The target, a Pseudomonas protein containing a bacterial toxin 44 domain (possibly just one domain is shown): MANPITPPGVSVDENMATAFHKKNVLKAGSAFMYSWFYTQVRNRGPWDYKQISKEYEAFGNFHYGAVGIAAGFSEEVLLRAAGLAQTRAGTDKPEFGRWWGDAPFGDDPVDQYWIKKGISYARFRNY

The starting design, a 78-residue minibinder: DDDDDDDLDFLLDGADDEDLFFIAFMMFLEALVSGDPKALEEAIRFARFIMKRRGNPKLVEWFIKSFADYLEHRRRRQ

Folding the sequences together gives this model.
Amino acid sequence: MANPITPPGVSVDENMATAFHKKNVLKAGSAFMYSWFYTQVRNRGPWDYKQISKEYEAFGNFHYGAVGIAAGFSEEVLLRAAGLAQTRAGTDKPEFGRWWGDAPFGDDPVDQYWIKKGISYARFRNY
Amino acid sequence: DDDDDDDLDFLLDGADDEDLFFIAFMMFLEALVSGDPKALEEAIRFARFIMKRRGNPKLVEWFIKSFADYLEHRRRRQ
């Protein structure tokens, strides 16, 4: 699978560095860190790239996985949270399961694939 | 303590109940995944903060049901 189409002027590497910096200046595991991260990645947040155009949806999922790891969140939390978000948005299907169940945790398998690619990228970058 | 609450109130200004629910969800899920008592303590502190300001019984019911399902699923896979 080729790299996803990236919005002009957006750098996942810069945003990963930002997330890593926030982890270092905010207390890891604190409500401040979770609240900051959520406000970045939530629907219509600054890091919701599908909001610009649907063609960036794959990049958006990749980016979420990458910045999530850089911010210090676990893979399981990132994947299950994405499943809950899909379910709450009403775009889930029965074959996606439940966020609390087996993969793909209520999420679209394509979205889970790109999130995992972003996670792998961040880990490759030693985050 | 009151200073920390003011900073959190500022960060969450404009957040709706679903926003607060997702933040709490991630905190509790991490606590359950990691088994770290400190993560659980932070999650409980945030839940108390939210209940003090925004108590919404429907969100509480959904939250309890959802994590009961998660814990049962995890138990069955052991």
């Amino acid at each position: 699978m080729a790299n996803p189409i990236t919005p002009p002027g957006v750098s996942v590497d810069e945003n990963m560095a930002t997330a890593f910096h926030k982890k270092n200046v905010l207390k890891a595991g604190s409500a401040f860190m979770y609240s900051w991260f959520y406000t970045q990645v939530r629907n219509r947040g600054p890091w919701d790239y599908k909001q610009i155009s649907k063609e960036y949806e794959a990049f958006g999922n990749f980016h979420y996985g990458a910045v999530g790891i850089a911010a210090g969140f676990s893979e399981e939390v990132l994947l299950r949270a994405a499943g809950l978000a899909q379910t709450r948005a009403g775009t889930d299907k029965p074959e996606f399961g439940r966020w609390w169940g087996d993969a793909p945790f209520g999420d679209d398998p394509v979205d889970q694939y790109w999130i995992k690619k972003g996670i792998s990228y961040a880990r490759f970058r030693n985050y | 303590d009151d200073d920390d609450d003011d900073d959190l109130d500022f960060l969450l200004d404009g957040a709706d109940d679903e926003d607060l629910f997702f933040i709490a969800f991630m905190m509790f899920l991490e606590a359950l995944v990691s088994g770290d008592p400190k993560a659980l303590e932070e999650a409980i502190r945030f839940a108390r903060f939210i209940m003090k300001r925004r108590g919404n019984p429907k969100l509480v019911e959904w939250f309890i049901k959802s994590f009961a399902d998660y814990l049962e699923h995890r138990r069955r896979r052991q």

The site was largely helical and hydrophobic. Binder helix 2 lay across target Y34, Y38, V77 and L84, helix 1 touched target F32, and helix 4 met a target loop carrying W99 and W100. The target also offered charged side chains, including R42, E76, R80, R88 and D102.

All structures were computed, as was each verdict on whether binding rose, fell or held; nothing was measured. Each step made two binder substitutions in the working design, the best one up to that point.

## Step 1: I23F/L29S

In helix 2, I23 rested against target Y34, S35 and Y38, and L29 against target V77 and R80. The variant was a far poorer predicted binder. The new phenylalanine lost Y34, and the serine only grazed V77. Lost nonpolar packing at either position could explain the drop.

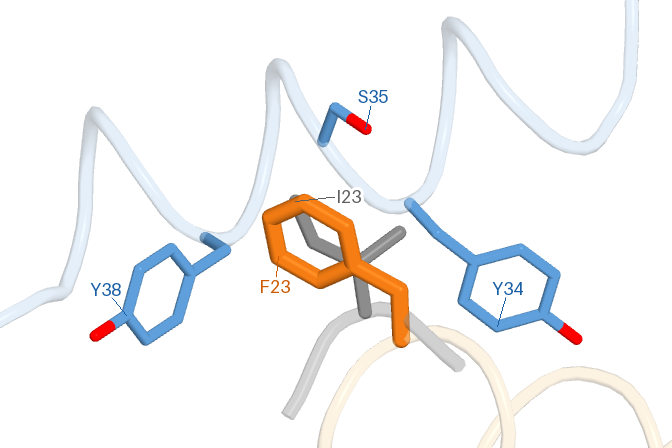
I23F beside target Y34, S35 and Y38, with the old side chain gray, the new one orange and target residues blue. The close-ups each come from a single predicted structure, whose polar contacts are dashed; some don't hold up in repeat predictions, and the text doesn't count them.

## Step 2: L8F/F22I

L8 in helix 1 touched target A31 and F32, while F22 in helix 2 spanned target Y38, L84, A85 and R88. Predicted affinity decreased. Position 8 kept its partners, but isoleucine at 22 reached only Y38, suggesting that it was too short to bridge the two target helices.

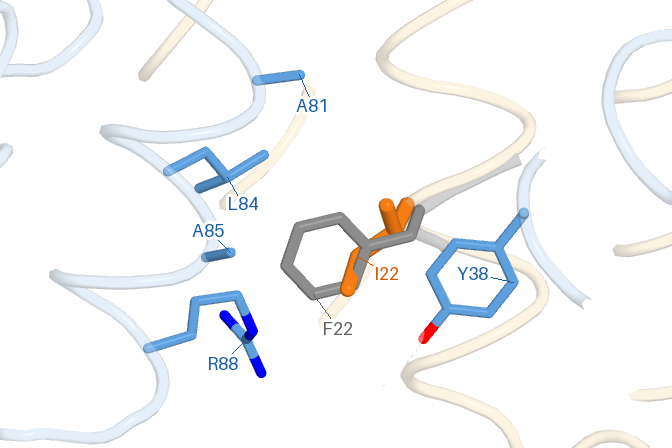
F22I among target Y38, L84, A85 and R88.

## Step 3: L8M/Y70W

Binder L8 sat against target A31 and F32, and Y70 in helix 4 against target R80, W99 and W100. This pair came out behind in the prediction. Methionine gave up A31 and tryptophan gave up R80, so both may have fitted less snugly.

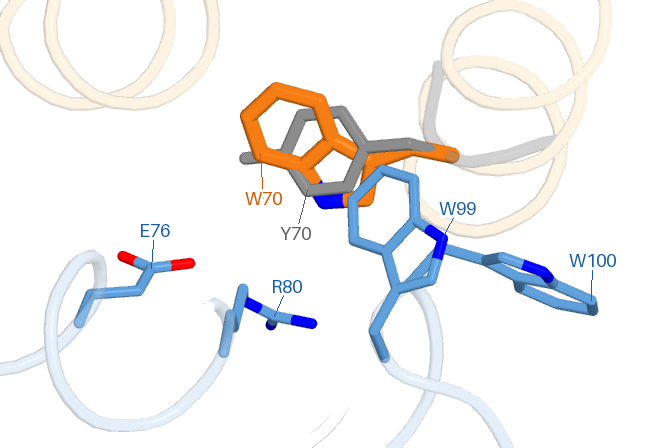
Y70W near target R80, W99 and W100.

## Step 4: L29K/E30K

Binder L29 touched target V77 and R80; its neighbor E30 also touched V77 and hydrogen-bonded to target S74. The substitutions were predicted to diminish binding sharply. The model could not place this variant reliably, leaving its contacts unknown. Two added positive charges near target R80 were a plausible cause.

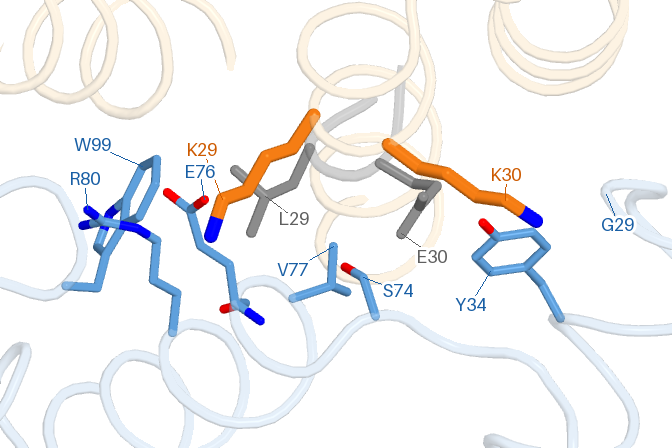
L29K/E30K laid onto the earlier design's pose, near target S74, V77 and R80.

## Step 5: E18D/Y70W

E18 in helix 2 formed a salt bridge with target R88, and binder Y70 lay on target R80, W99 and W100. The result was a poorer predicted binder. Both replacements kept those partners, but other contacts slipped, including the hydrogen bond from binder H73 to target D102. Tryptophan's bulk may have disturbed its neighbors, though Y70W was never tested alone.

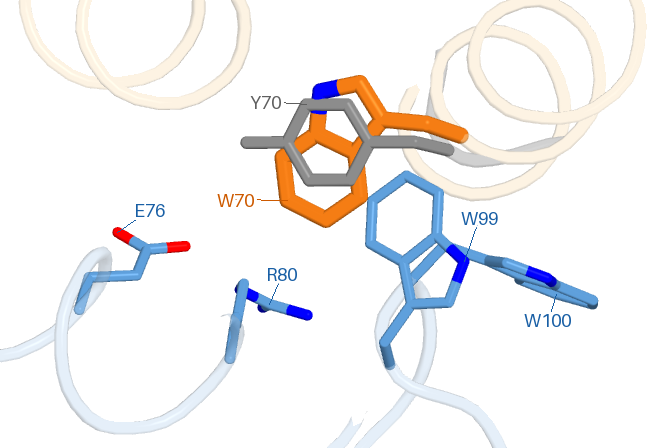
Y70W with target E76, R80, W99 and W100.

## Step 6: F22L/E30G

Binder F22 contacted target Y38, L84, A85 and R88, while E30 engaged target S74 and V77. Predicted affinity was essentially unchanged, and the starting sequence remained the working design. Leucine held Y38 and L84, retaining the bridge that isoleucine had lost. Glycine made only glancing contacts, which suggested that the S74 hydrogen bond was dispensable.

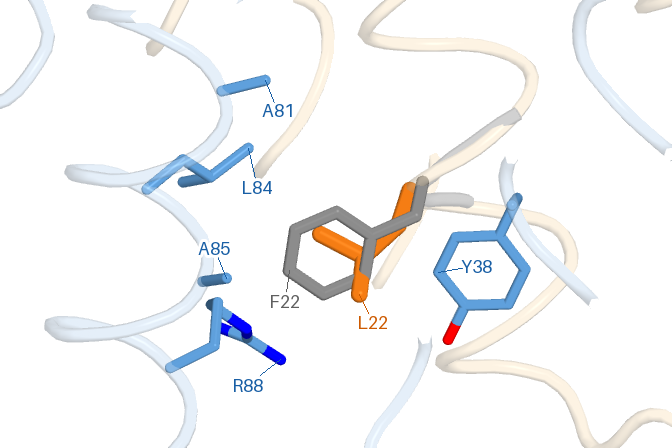
F22L among target Y38, L84, A85 and R88.

## Step 7: D69K/Y70F

In helix 4, D69 touched target W100, and Y70 touched target R80, W99 and W100. Predicted affinity increased, and this became the working design.

Both new residues kept those contacts. Binder R74 gained a salt bridge to target E76, although it also approached the like-charged target R80. Lysine can lay its long chain along a tryptophan ring, and phenylalanine packs without a hydroxyl to desolvate. Either might have helped.

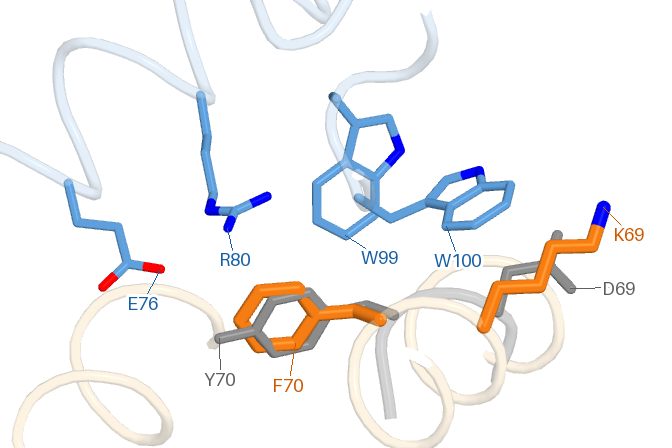
D69K/Y70F near target E76, R80, W99 and W100.

## Step 8: E18Y/S66V

Binder E18 paired with target R88, and S66 in helix 4 lay against target W99. The variant came out far behind in the prediction. Tyrosine still touched R88 but could not form a salt bridge. Valine stayed on W99, while nearby binder W62 lost target L84. The missing charge pair or crowding by the branched valine may have been responsible.

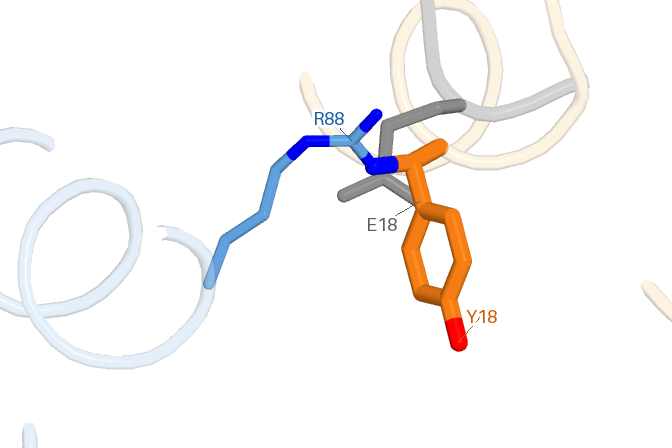
E18Y beside target R88.

## Step 9: V33Y/W62Y

V33 in helix 2 touched target E76, and W62 in helix 4 touched target L84. Predicted affinity decreased steeply. Tyrosine at 33 hydrogen-bonded to target E76 and R80, but tyrosine at 62 found no lasting partner, and binder F67 lost target W99. The added polar bonds apparently could not offset the lost hydrophobic packing.

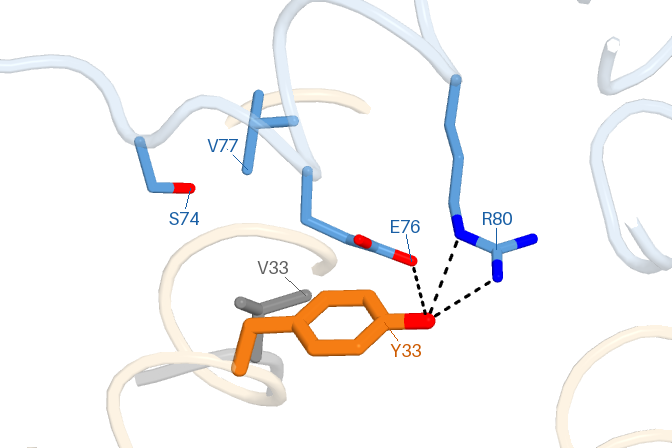
V33Y near target S74, E76, V77 and R80.

## Step 10: D19F/F25I

In helix 2, D19 hydrogen-bonded to target Y38 and formed a salt bridge with target R42, while F25 sat among target A81, L84 and W99. The pair was predicted to diminish binding. Phenylalanine at 19 touched Y38 and R42 without either polar bond, and isoleucine lost A81. Both losses could have contributed.

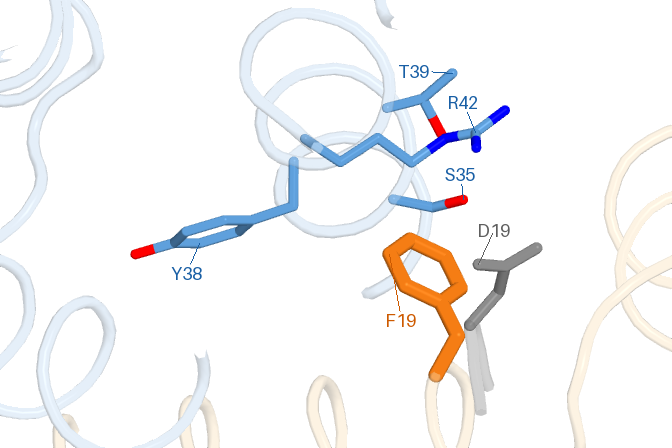
D19F near target S35, Y38, T39 and R42.

## Step 11: I23K/E30K

Binder I23 lay on target Y34, S35 and Y38, and E30 engaged target S74 and V77. The double lysine variant was a poorer predicted binder. Lysine at 23 hydrogen-bonded to S35 but left Y34. Lysine at 30 traded its partners for Y34 and came near the target's own K23. Since glycine had been tolerated at 30, repulsion seemed a likelier cost there than lost hydrogen bonding.

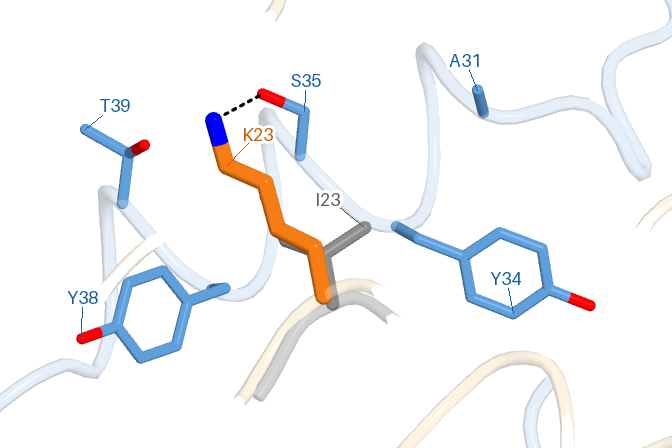
I23K beside target Y34, S35 and Y38.

## Step 12: I23T/A39L

Binder I23 contacted target Y34, S35 and Y38, whereas A39 in helix 3 had no consistent contact with the target. This variant came out ahead in the prediction, and both substitutions joined the working design.

Threonine kept Y34 and S35 but released Y38, and leucine reached target G29. The longer leucine may have extended the interface, while the small, partly polar threonine may have suited the surface around S35. Their contributions could not be separated.

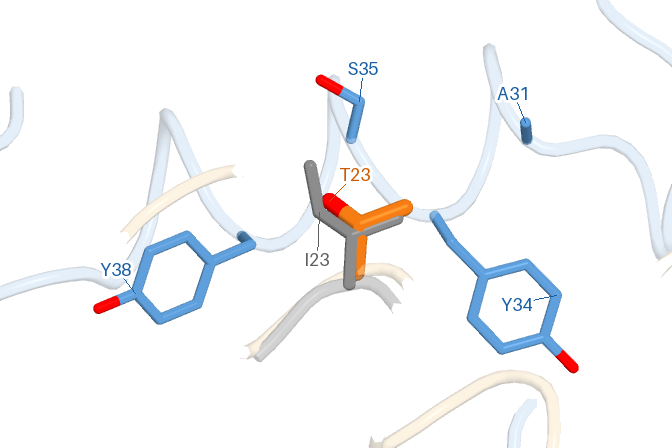
I23T beside target A31, Y34, S35 and Y38.

## Step 13: W62D/H73Y

In helix 4, W62 now touched target L84 and W99. Binder H73 rested on target W100 and G101 and hydrogen-bonded to target D102. Predicted affinity decreased. Tyrosine preserved the histidine's contacts, but aspartate merely brushed target R88, and binder R74 lost its salt bridge. Removing a large ring from a hydrophobic patch was the likelier cost.

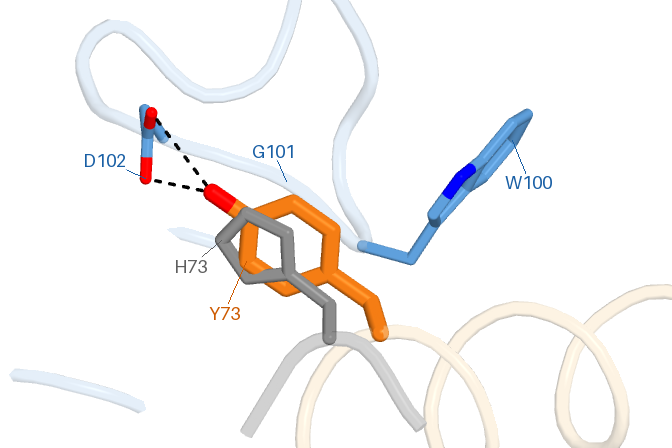
H73Y with target W100, G101 and D102.

## Step 14: M26W/F70H

M26 in helix 2 nestled among target Y34, F37, F73 and A81, and binder F70 covered target R80, W99 and W100. The variant was a much poorer predicted binder. Yet tryptophan added target Y38, Y64 and V77, and histidine added a hydrogen bond to the W100 backbone. The contacts did not explain the result; an overfilled pocket or a buried polar ring was possible.

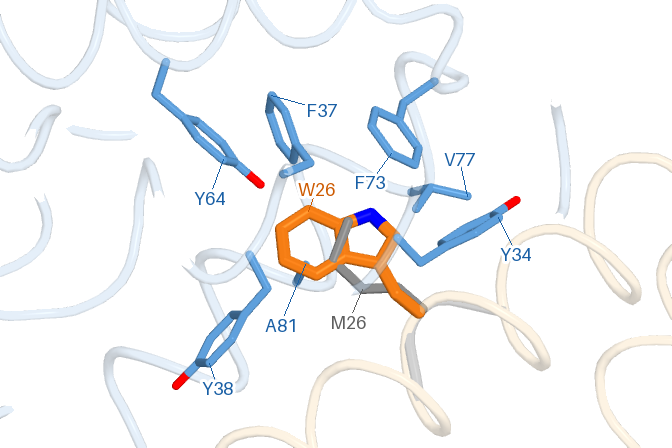
M26W among target Y34, F37, Y38, Y64, F73, V77 and A81.

## Step 15: F25M/H73Y

Binder F25 touched target A81, L84 and W99, and H73 met target W100, G101 and D102. The substitutions were predicted to diminish binding greatly. Tyrosine again kept the loop contacts, while methionine lost A81 and binder F21 came away from target L84 and R88. A flexible chain may have been a poor stand-in for the ring, though H73Y could not be cleared of blame.

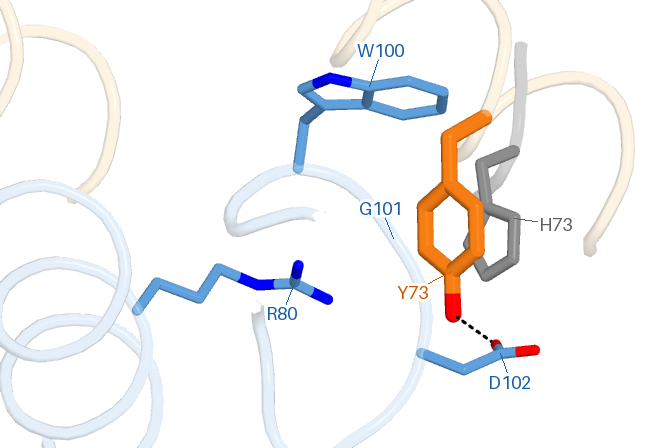
H73Y near target R80, W100, G101 and D102.

## Step 16: D19Q/F70I

Binder D19 touched target Y38 and paired with target R42, while F70 lay across target R80, W99 and W100. This variant came out behind in the prediction. Glutamine hydrogen-bonded to target S35, leaving the R42 salt bridge to binder D16. Isoleucine kept only W100, and binder F67 also lost W99, so thinner coverage of the tryptophan loop probably contributed.

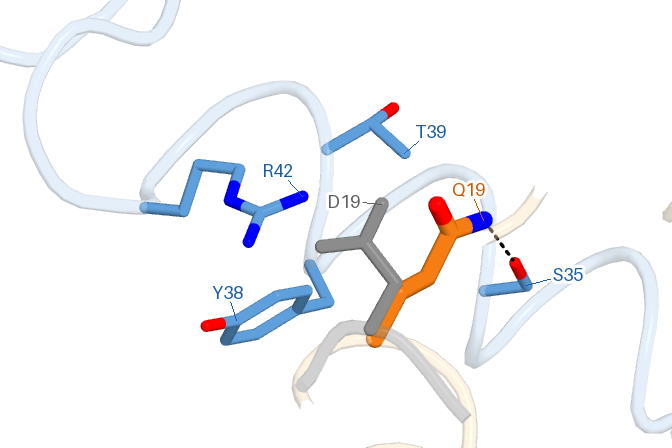
D19Q near target S35, Y38, T39 and R42.

## Step 17: F25I/M27L

In helix 2, F25 contacted target A81, L84 and W99, and M27 contacted target A31 and Y34. Predicted affinity decreased by a wide margin. Leucine kept both partners and added target S30, but isoleucine retained only L84. This again pointed to a need for the ring at 25, although that position was never changed alone.

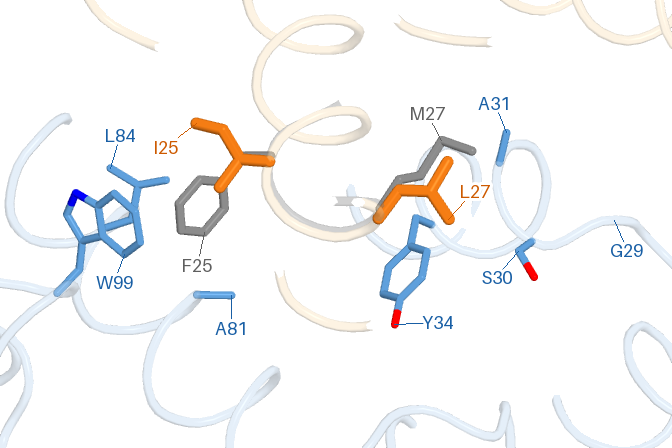
F25I/M27L with target S30, A31, Y34, A81, L84 and W99.

## The final design and its lessons

The best design came from step 12. It carried I23T/A39L/D69K/Y70F, had a confidently modelled interface and was a better predicted binder than the start.

Its sequence: DDDDDDDLDFLLDGADDEDLFFTAFMMFLEALVSGDPKLLEEAIRFARFIMKRRGNPKLVEWFIKSFAKFLEHRRRRQ

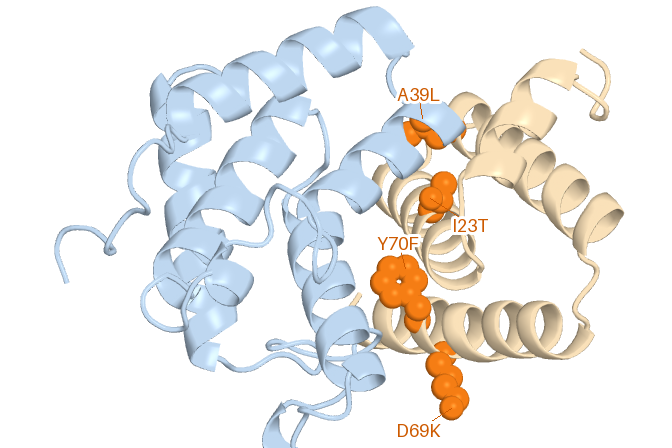
The final complex, with the target pale blue, the binder pale orange and the side chains of I23T/A39L/D69K/Y70F as orange spheres.

Because substitutions came in pairs, the preferences at single positions were inferences. The predictions favored a hydrophobic face on binder helix 2: phenylalanine or leucine at 22 to bridge target Y38 and L84, phenylalanine at 25 to reach target A81 and W99, and methionine at 26 in the aromatic pocket. On helix 4, they favored tryptophan at 62 and phenylalanine at 70, accompanied by lysine at 69, to cover target L84, W99 and W100.

Around that core, they favored acidic residues at binder positions 18 and 19, facing target R88 and R42, and threonine at 23 together with leucine at 39. Variants with a polar residue at 29, lysine at 30, a bulky ring at 26 or no ring at 25, 62 or 70 all fell behind. Extra contacts and hydrogen bonds were no guarantee of a gain: the predictions favored keeping the hydrophobic core closely fitted and the surrounding charges paired.